# Editing a nanobody against a carrier domain-containing protein

The target, a carrier domain-containing protein: MGLDTVELVICIEKEFAIHIADQDAAQIFTVGQLCAYIELCQFTAHGFAVASQDSIYRRVVQILVGEFGIPAKKINRSARFIDDLGLD

The starting binder, a 120-residue nanobody: QVQLQESGGGLVQPGGSLRLSCTASESITLIFTMGWYRQISGKERELVARIITRDDRTDYSDSVKGRFTITRDNTKNTVYLQMNSLKRGDTAVYYCNARGIIGYGAANIWGQGTQVTVSS

Folding the sequences together gives this model.
Amino acid sequence: MGLDTVELVICIEKEFAIHIADQDAAQIFTVGQLCAYIELCQFTAHGFAVASQDSIYRRVVQILVGEFGIPAKKINRSARFIDDLGLD
Amino acid sequence: QVQLQESGGGLVQPGGSLRLSCTASESITLIFTMGWYRQISGKERELVARIITRDDRTDYSDSVKGRFTITRDNTKNTVYLQMNSLKRGDTAVYYCNARGIIGYGAANIWGQGTQVTVSS
Repeated sequence: MGLDTVELVICIEKEFAIHIADQDAAQIFTVGQLCAYIELCQFTAHGFAVASQDSIYRRVVQILVGEFGIPAKKINRSARFIDDLGLD
Repeated sequence: QVQLQESGGGLVQPGGSLRLSCTASESITLIFTMGWYRQISGKERELVARIITRDDRTDYSDSVKGRFTITRDNTKNTVYLQMNSLKRGDTAVYYCNARGIIGYGAANIWGQGTQVTVSS
């Protein structure tokens, strides 16, 4: 896991107030998978999703654009953090 | 394609036992919960038992506590429901449920359902 991906995990943990276990992070390769992970963490904690899927996606996109400088047009749910978005 | 493979069920007398099993497909990359719901005729589907895979914590409905036990086989993505001291009121279709990640999204996945009938 490169420095960018470690920083992304920290940003996401802070934004959504969740913990991402290292073994789970190793299985999250795309934007959509990250958003799904966040939703499932919220559902497991509360019995329902606290934020909508669209709200989660928008907030993840804002972090990728704002903190990592990734052009919004490259971002979609199938986009891979390393191969498509260039994170290390 | 089958996401959850169920087995078990059938006809049993009051006081009897049955064991249900459910195996999740490898296409589900991260499983957060697995368990069973049931639908008693004329009623809404209700939680029976579930495992939270991150810490193996279990949840049971009050109506089955002490009689049913859910366990997980870590090596096979399989959960088992041991149903003891069955009552006529346990007659229902039992559905395996898993919540996890398929492809690029969260999924709430249901099995086909297994009839359990408790009758003399």

The site is mostly helical, with hydrophobic target residues A36, Y37, L40 and F43 near polar ones such as D24, Q27 and Q33. The nanobody meets it with L30 and F32 in CDR1 and with R99, I101, G103, Y104 and A106 in CDR3. Numbering runs sequentially along each chain and follows no antibody scheme.

All structures and effects here are a model's predictions, plausible but never measured. Each candidate edits the running best, initially the starting nanobody, and is compared with it.

## 1. L30V/T33F/R54E

This candidate is predicted to impair binding severely, and the model cannot place it reliably. In CDR1, L30 rests on the target's D24, Q27 and Y37, which a shorter valine may struggle to reach. T33F adds bulk near the target's T44, while R54E in CDR2 puts a negative charge near its acidic D24. Any of these could be responsible.

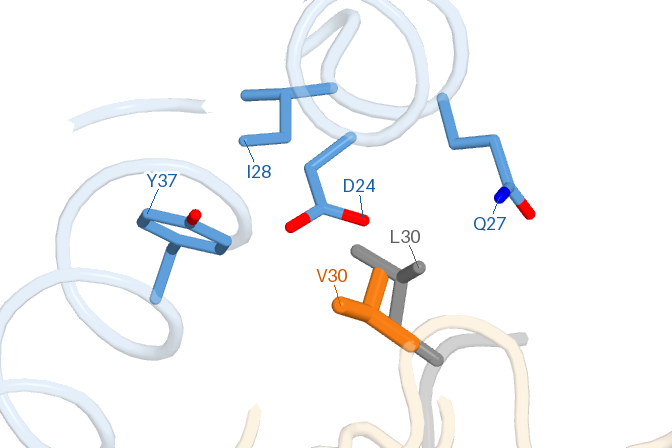
L30V beside target D24, Q27, I28 and Y37, with the old side chain gray, the new one orange and target residues blue. Only one of the repeated predictions is pictured each time, with dashes for its possible hydrogen bonds; only those that persist from model to model count as bonds in the text.

## 2. R54Q/R99D

Predicted binding is much weaker, with no dependable pose. Binder R54 only grazes the target, but R99 in CDR3 lies against the target's F43. A short, negative aspartate is probably a poor partner for that ring, though R54Q may contribute.

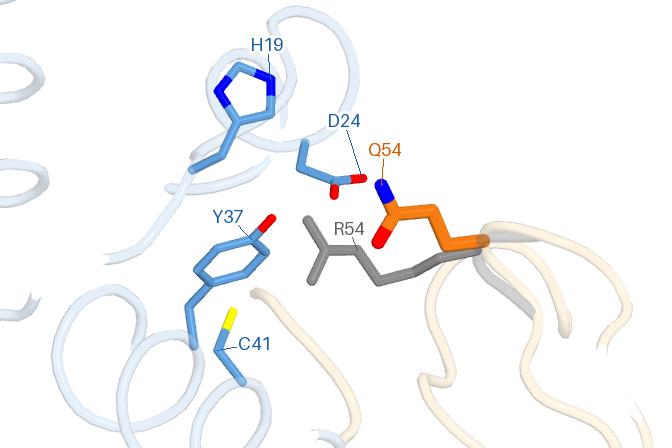
R54Q, laid onto the earlier design's pose, near target H19, D24, Y37 and C41.

## 3. G100H/I101L/A106K

These CDR3 edits are expected to reduce affinity sharply, and the binder's position becomes uncertain. G100 skims the target's L40, I101 covers its A36, Y37 and L40, and A106 sits against A36 and L40. Histidine and charged lysine may crowd this hydrophobic patch, while leucine changes the shape presented to it.

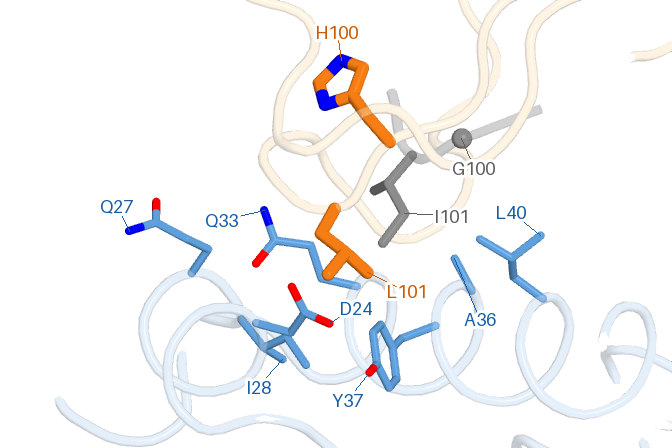
I101L and G100H with target residues including A36, Y37 and L40.

## 4. F32H/R57L

Predicted binding is greatly reduced, and no trustworthy pose emerges. The binder's F32 lies on the target's Y37, L40 and C41, a surface that may not suit polar histidine. R57 in CDR2 only brushes the target's T44, but its edit cannot be excluded.

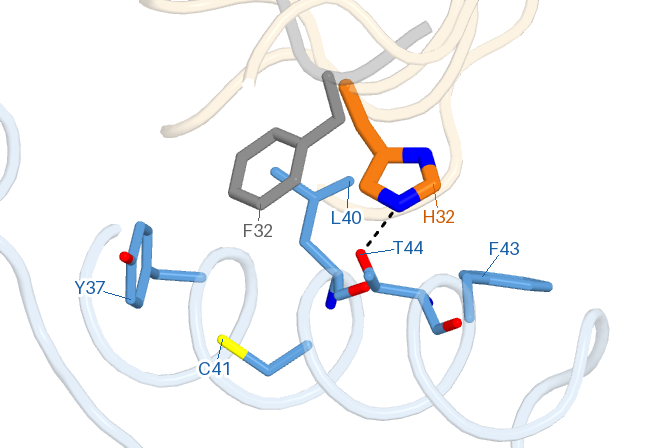
F32H among target Y37, L40, C41, F43 and T44.

## 5. L30I/R54S/I101V/G105D

The combination is predicted to diminish binding substantially. Binder I30 trades the target's D24 for I28, S54 grazes Q23, and V101 keeps A36 but leaves Y37 and L40. Binder Y104 gains the target's G32, while G103 loses its backbone hydrogen bond to Q33. D105 brings a charge near the target's A36 with no evident partner, a possible cost that is not tested alone.

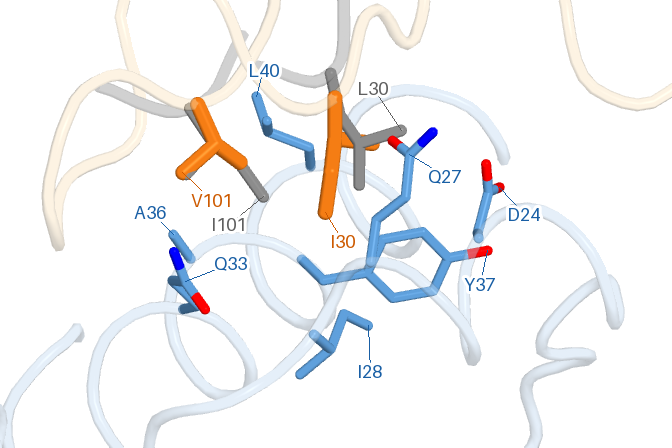
L30I and I101V with target residues including D24, I28, A36 and Y37.

## 6. L30V/Y104A/A106G

Predicted binding is far weaker, and the model settles on no arrangement. All three edits trim side chains that touch the target, notably Y104, whose ring reaches its T30, R77 and S78. Removing so much surface without adding a polar partner plausibly leaves too little grip.

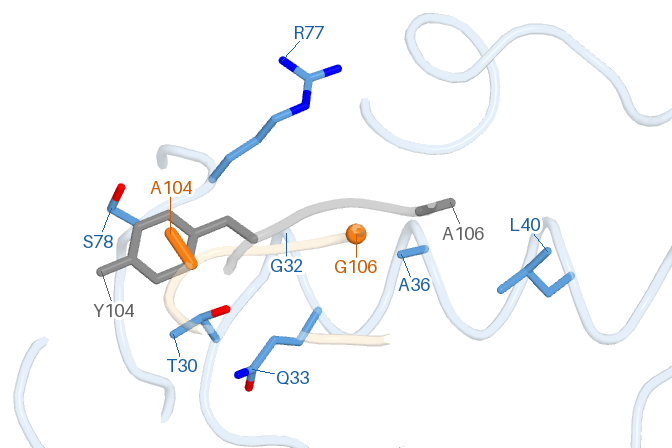
Y104A and A106G near target T30, A36, L40, R77 and S78.

## 7. T33F/R99G/Y104W/A106L

This set is predicted to impair binding heavily, leaving the pose unresolved. R99G removes the side chain that meets the target's F43. The other edits add bulk near its T44, T30 and L40, so both lost contact and crowding are possible.

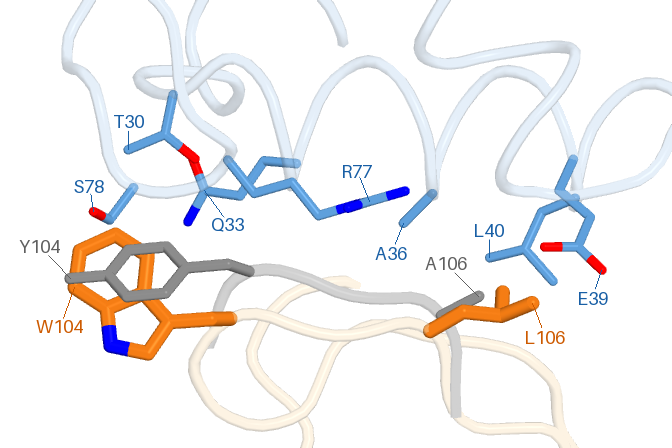
Y104W and A106L near target T30, A36, L40 and R77.

## 8. F32V/I101V/Y104N

This candidate is expected to enhance affinity and becomes the running best. Binder N104 gives up the tyrosine's contacts with the target's R77 and S78, but hydrogen-bonds to its T30 and rests on its G32. Binder V32 keeps L40 and exchanges Y37 and C41 for T44, while V101 retains only A36. A well-placed amide may compensate for the smaller side chains, although the edits share the credit.

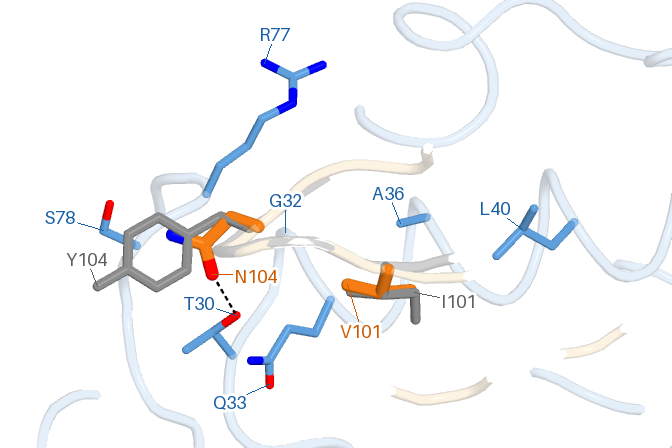
Y104N and I101V with target residues including T30, G32 and A36.

## 9. L30Y/V32T/R99K/G105H

Predicted binding is reduced drastically, with no credible placement. Tyrosine may be too large where binder L30 fits against the target's D24, Q27, I28 and Y37, and V32T brings a hydroxyl to its hydrophobic L40. The changes beside the target's F43 (R99K) and A36 (G105H) could also matter.

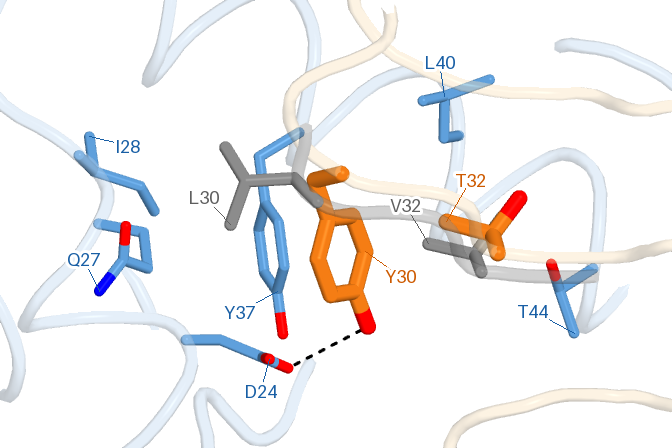
L30Y and V32T near target Q27, I28, Y37, L40 and T44.

## 10. L30I/G105S

The pair is predicted to improve binding, and both edits carry forward. Binder I30 touches the same target residues as leucine did, and S105, like glycine, only skims A36. Binder V32 shifts from the target's T44 to Y37, V101 gains Q33, and G103 loses its hydrogen bond to Q33. The fit may be subtly better, but these contacts offer no clear explanation.

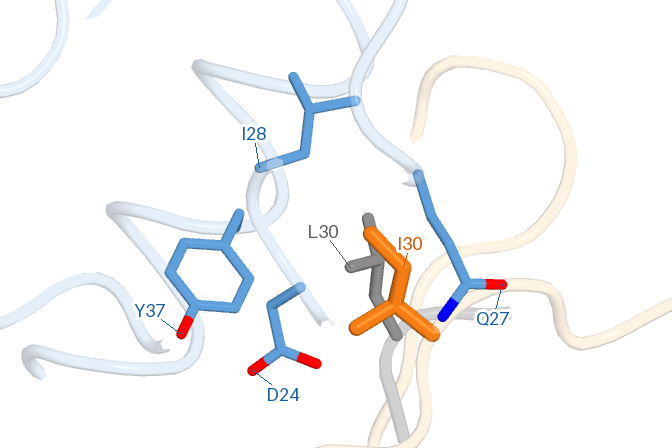
L30I against target D24, Q27, I28 and Y37.

## 11. T29A/G100I

Predicted binding is much weaker. Binder positions 29 and 100 still just graze the target's Q27 and L40, respectively. Elsewhere, binder R57 gains a hydrogen bond to the backbone of T44 and V101 reaches Y37, but R54 loses one to the backbone of H19 and A106 leaves A36. Replacing flexible glycine may distort CDR3, which would also fit candidate 3.

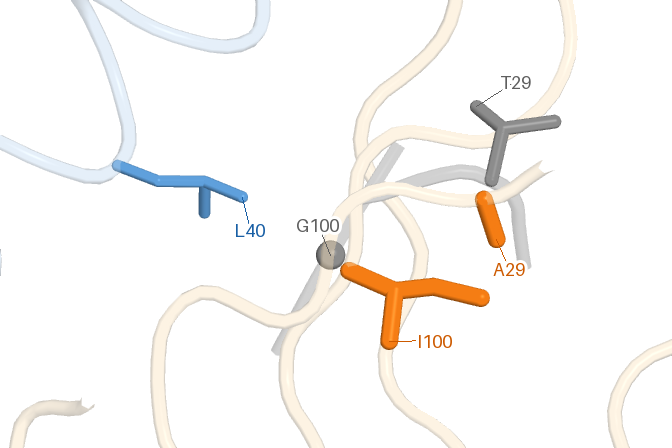
T29A and G100I, with target L40.

## 12. R54Y/R99L

Predicted binding is essentially unchanged, so the running best stays. Binder Y54 lacks arginine's hydrogen bond to the backbone of the target's H19 and makes only glancing contacts. L99 still lies against the target's F43, suggesting that this contact can work without a positive charge.

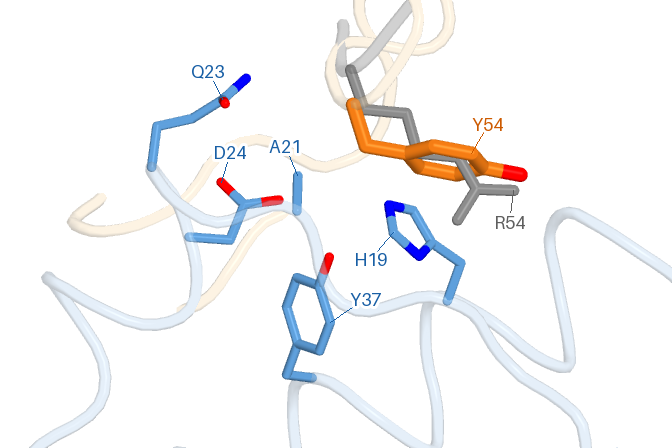
R54Y near target H19, A21, Q23, D24 and Y37.

## 13. I31P/R54S/D56G/S105Y

These edits are predicted to boost binding and give a new running best. Binder S54 swaps the hydrogen bond to the target's H19 for a backbone-mediated one to Q23. Y105 reaches the target's R77, whose flat, charged end suits an aromatic ring. Binder R50 also gains a hydrogen bond to the backbone of T44, and V101 adds Y37. P31 and G56 make no lasting contact, so any contribution probably comes through loop shape.

With L30I, R54S and I101V all now adopted, G105D looks the likeliest liability in candidate 5, though the surrounding sequence differs.

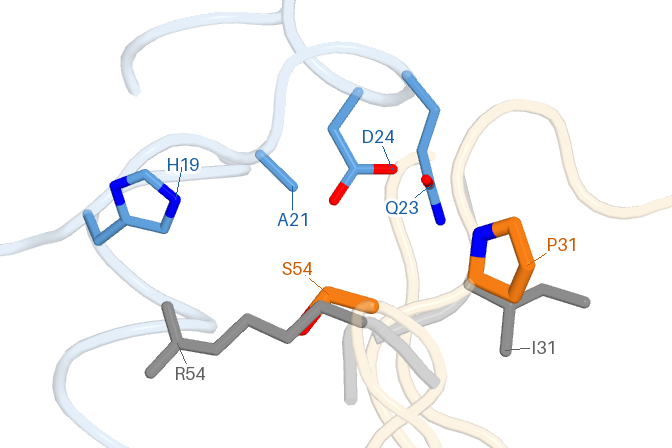
R54S and I31P, with target H19, A21, Q23 and D24.

## 14. V101I/G103A/N104Y/Y105H

This candidate is expected to reduce affinity considerably. Binder I101 keeps valine's contacts, and A103 makes a backbone hydrogen bond to the target's Q33. However, Y104 leans on Q33 and abandons the target's T30 and G32, H105 loses R77, and S54 loses its bond to Q23. Those losses apparently outweigh the gain.

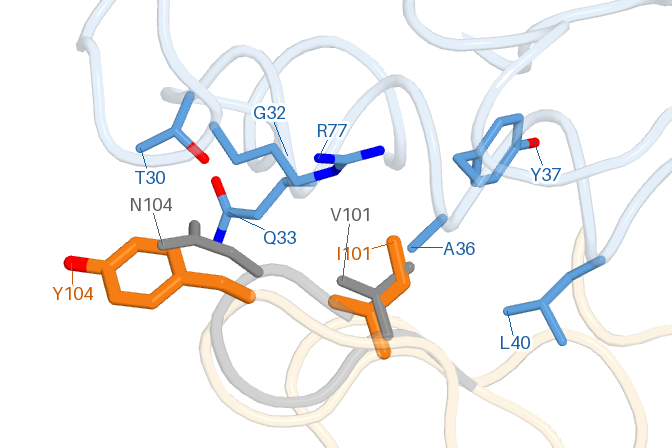
V101I and N104Y with target residues including T30, Q33, A36 and Y37.

## 15. G100V/N104I

Predicted binding is far weaker, and the model finds no convincing pose. Isoleucine's side chain cannot make the hydrogen bond that binder N104 forms with the target's T30. Valine also replaces the glycine beside the target's L40, so the two effects cannot be separated.

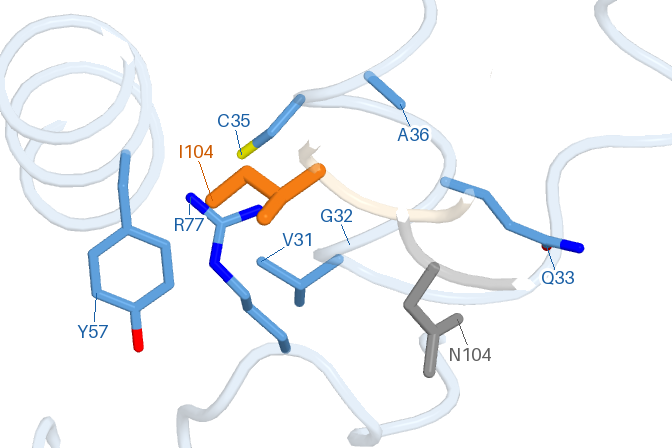
N104I, laid onto the earlier design's pose, near target G32, Q33, A36 and R77.

## 16. I52V/S54E

These CDR2 edits are predicted to diminish binding greatly. The shorter V52 loosens its hold on the target's T44, and binder R50 loses its hydrogen bond there. E54 touches the target's A21 but drops the bond to Q23. As in candidate 1, the nearby acidic D24 may repel glutamate.

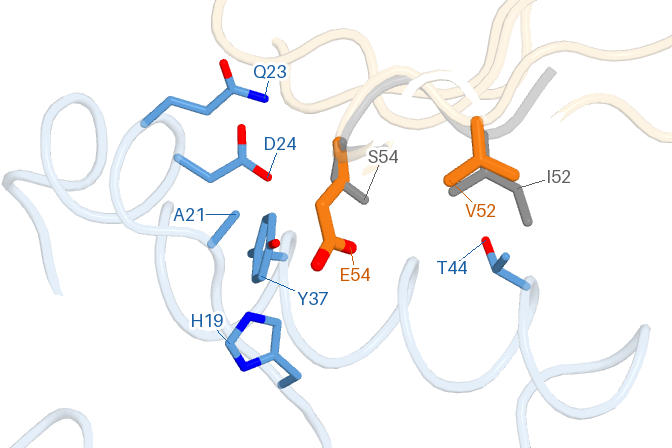
S54E and I52V near target A21, Q23, D24 and T44.

## What this target wants

The best design is candidate 13: QVQLQESGGGLVQPGGSLRLSCTASESITIPVTMGWYRQISGKERELVARIITSDGRTDYSDSVKGRFTITRDNTKNTVYLQMNSLKRGDTAVYYCNARGVIGNYAANIWGQGTQVTVSS

It carries L30I/I31P/F32V/R54S/D56G/I101V/Y104N/G105Y. Its modelled interface is confident, and its predicted binding is much stronger than that of the starting nanobody.

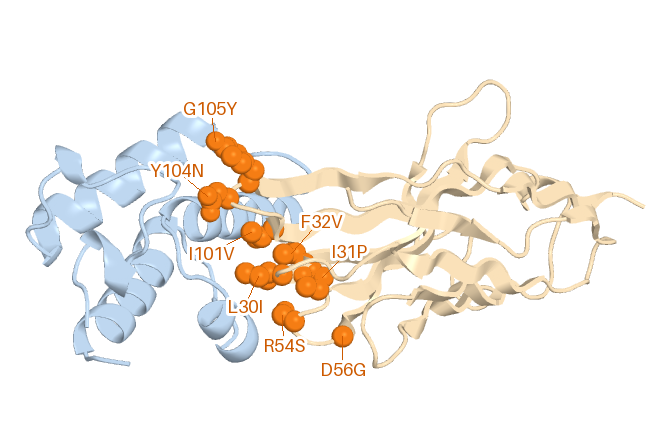
The final complex, with the target pale blue, the binder pale orange and side chains changed from the start as orange spheres.

The predictions favor compact hydrophobic side chains over the target's helical face: binder I30 against I28 and Y37, V32 against Y37 and L40, V101 against A36 and Y37, and A106 against A36 and L40. Binder position 99 appears to need enough side chain to cover the target's F43, with arginine or leucine both serving.

Around that core, they favor specific partners. Binder N104 offers an amide to the target's T30, Y105 a ring to R77, and small, neutral S54 a hydrogen bond to Q23. Binder T33, I52 and R50 gather at the target's T44.

They disfavor replacing binder G100, adding bulk at 33 or 106, polar side chains at 32, and acidic ones at 54, 99 or 105. Every edit came with others, so these preferences are inferences from combinations.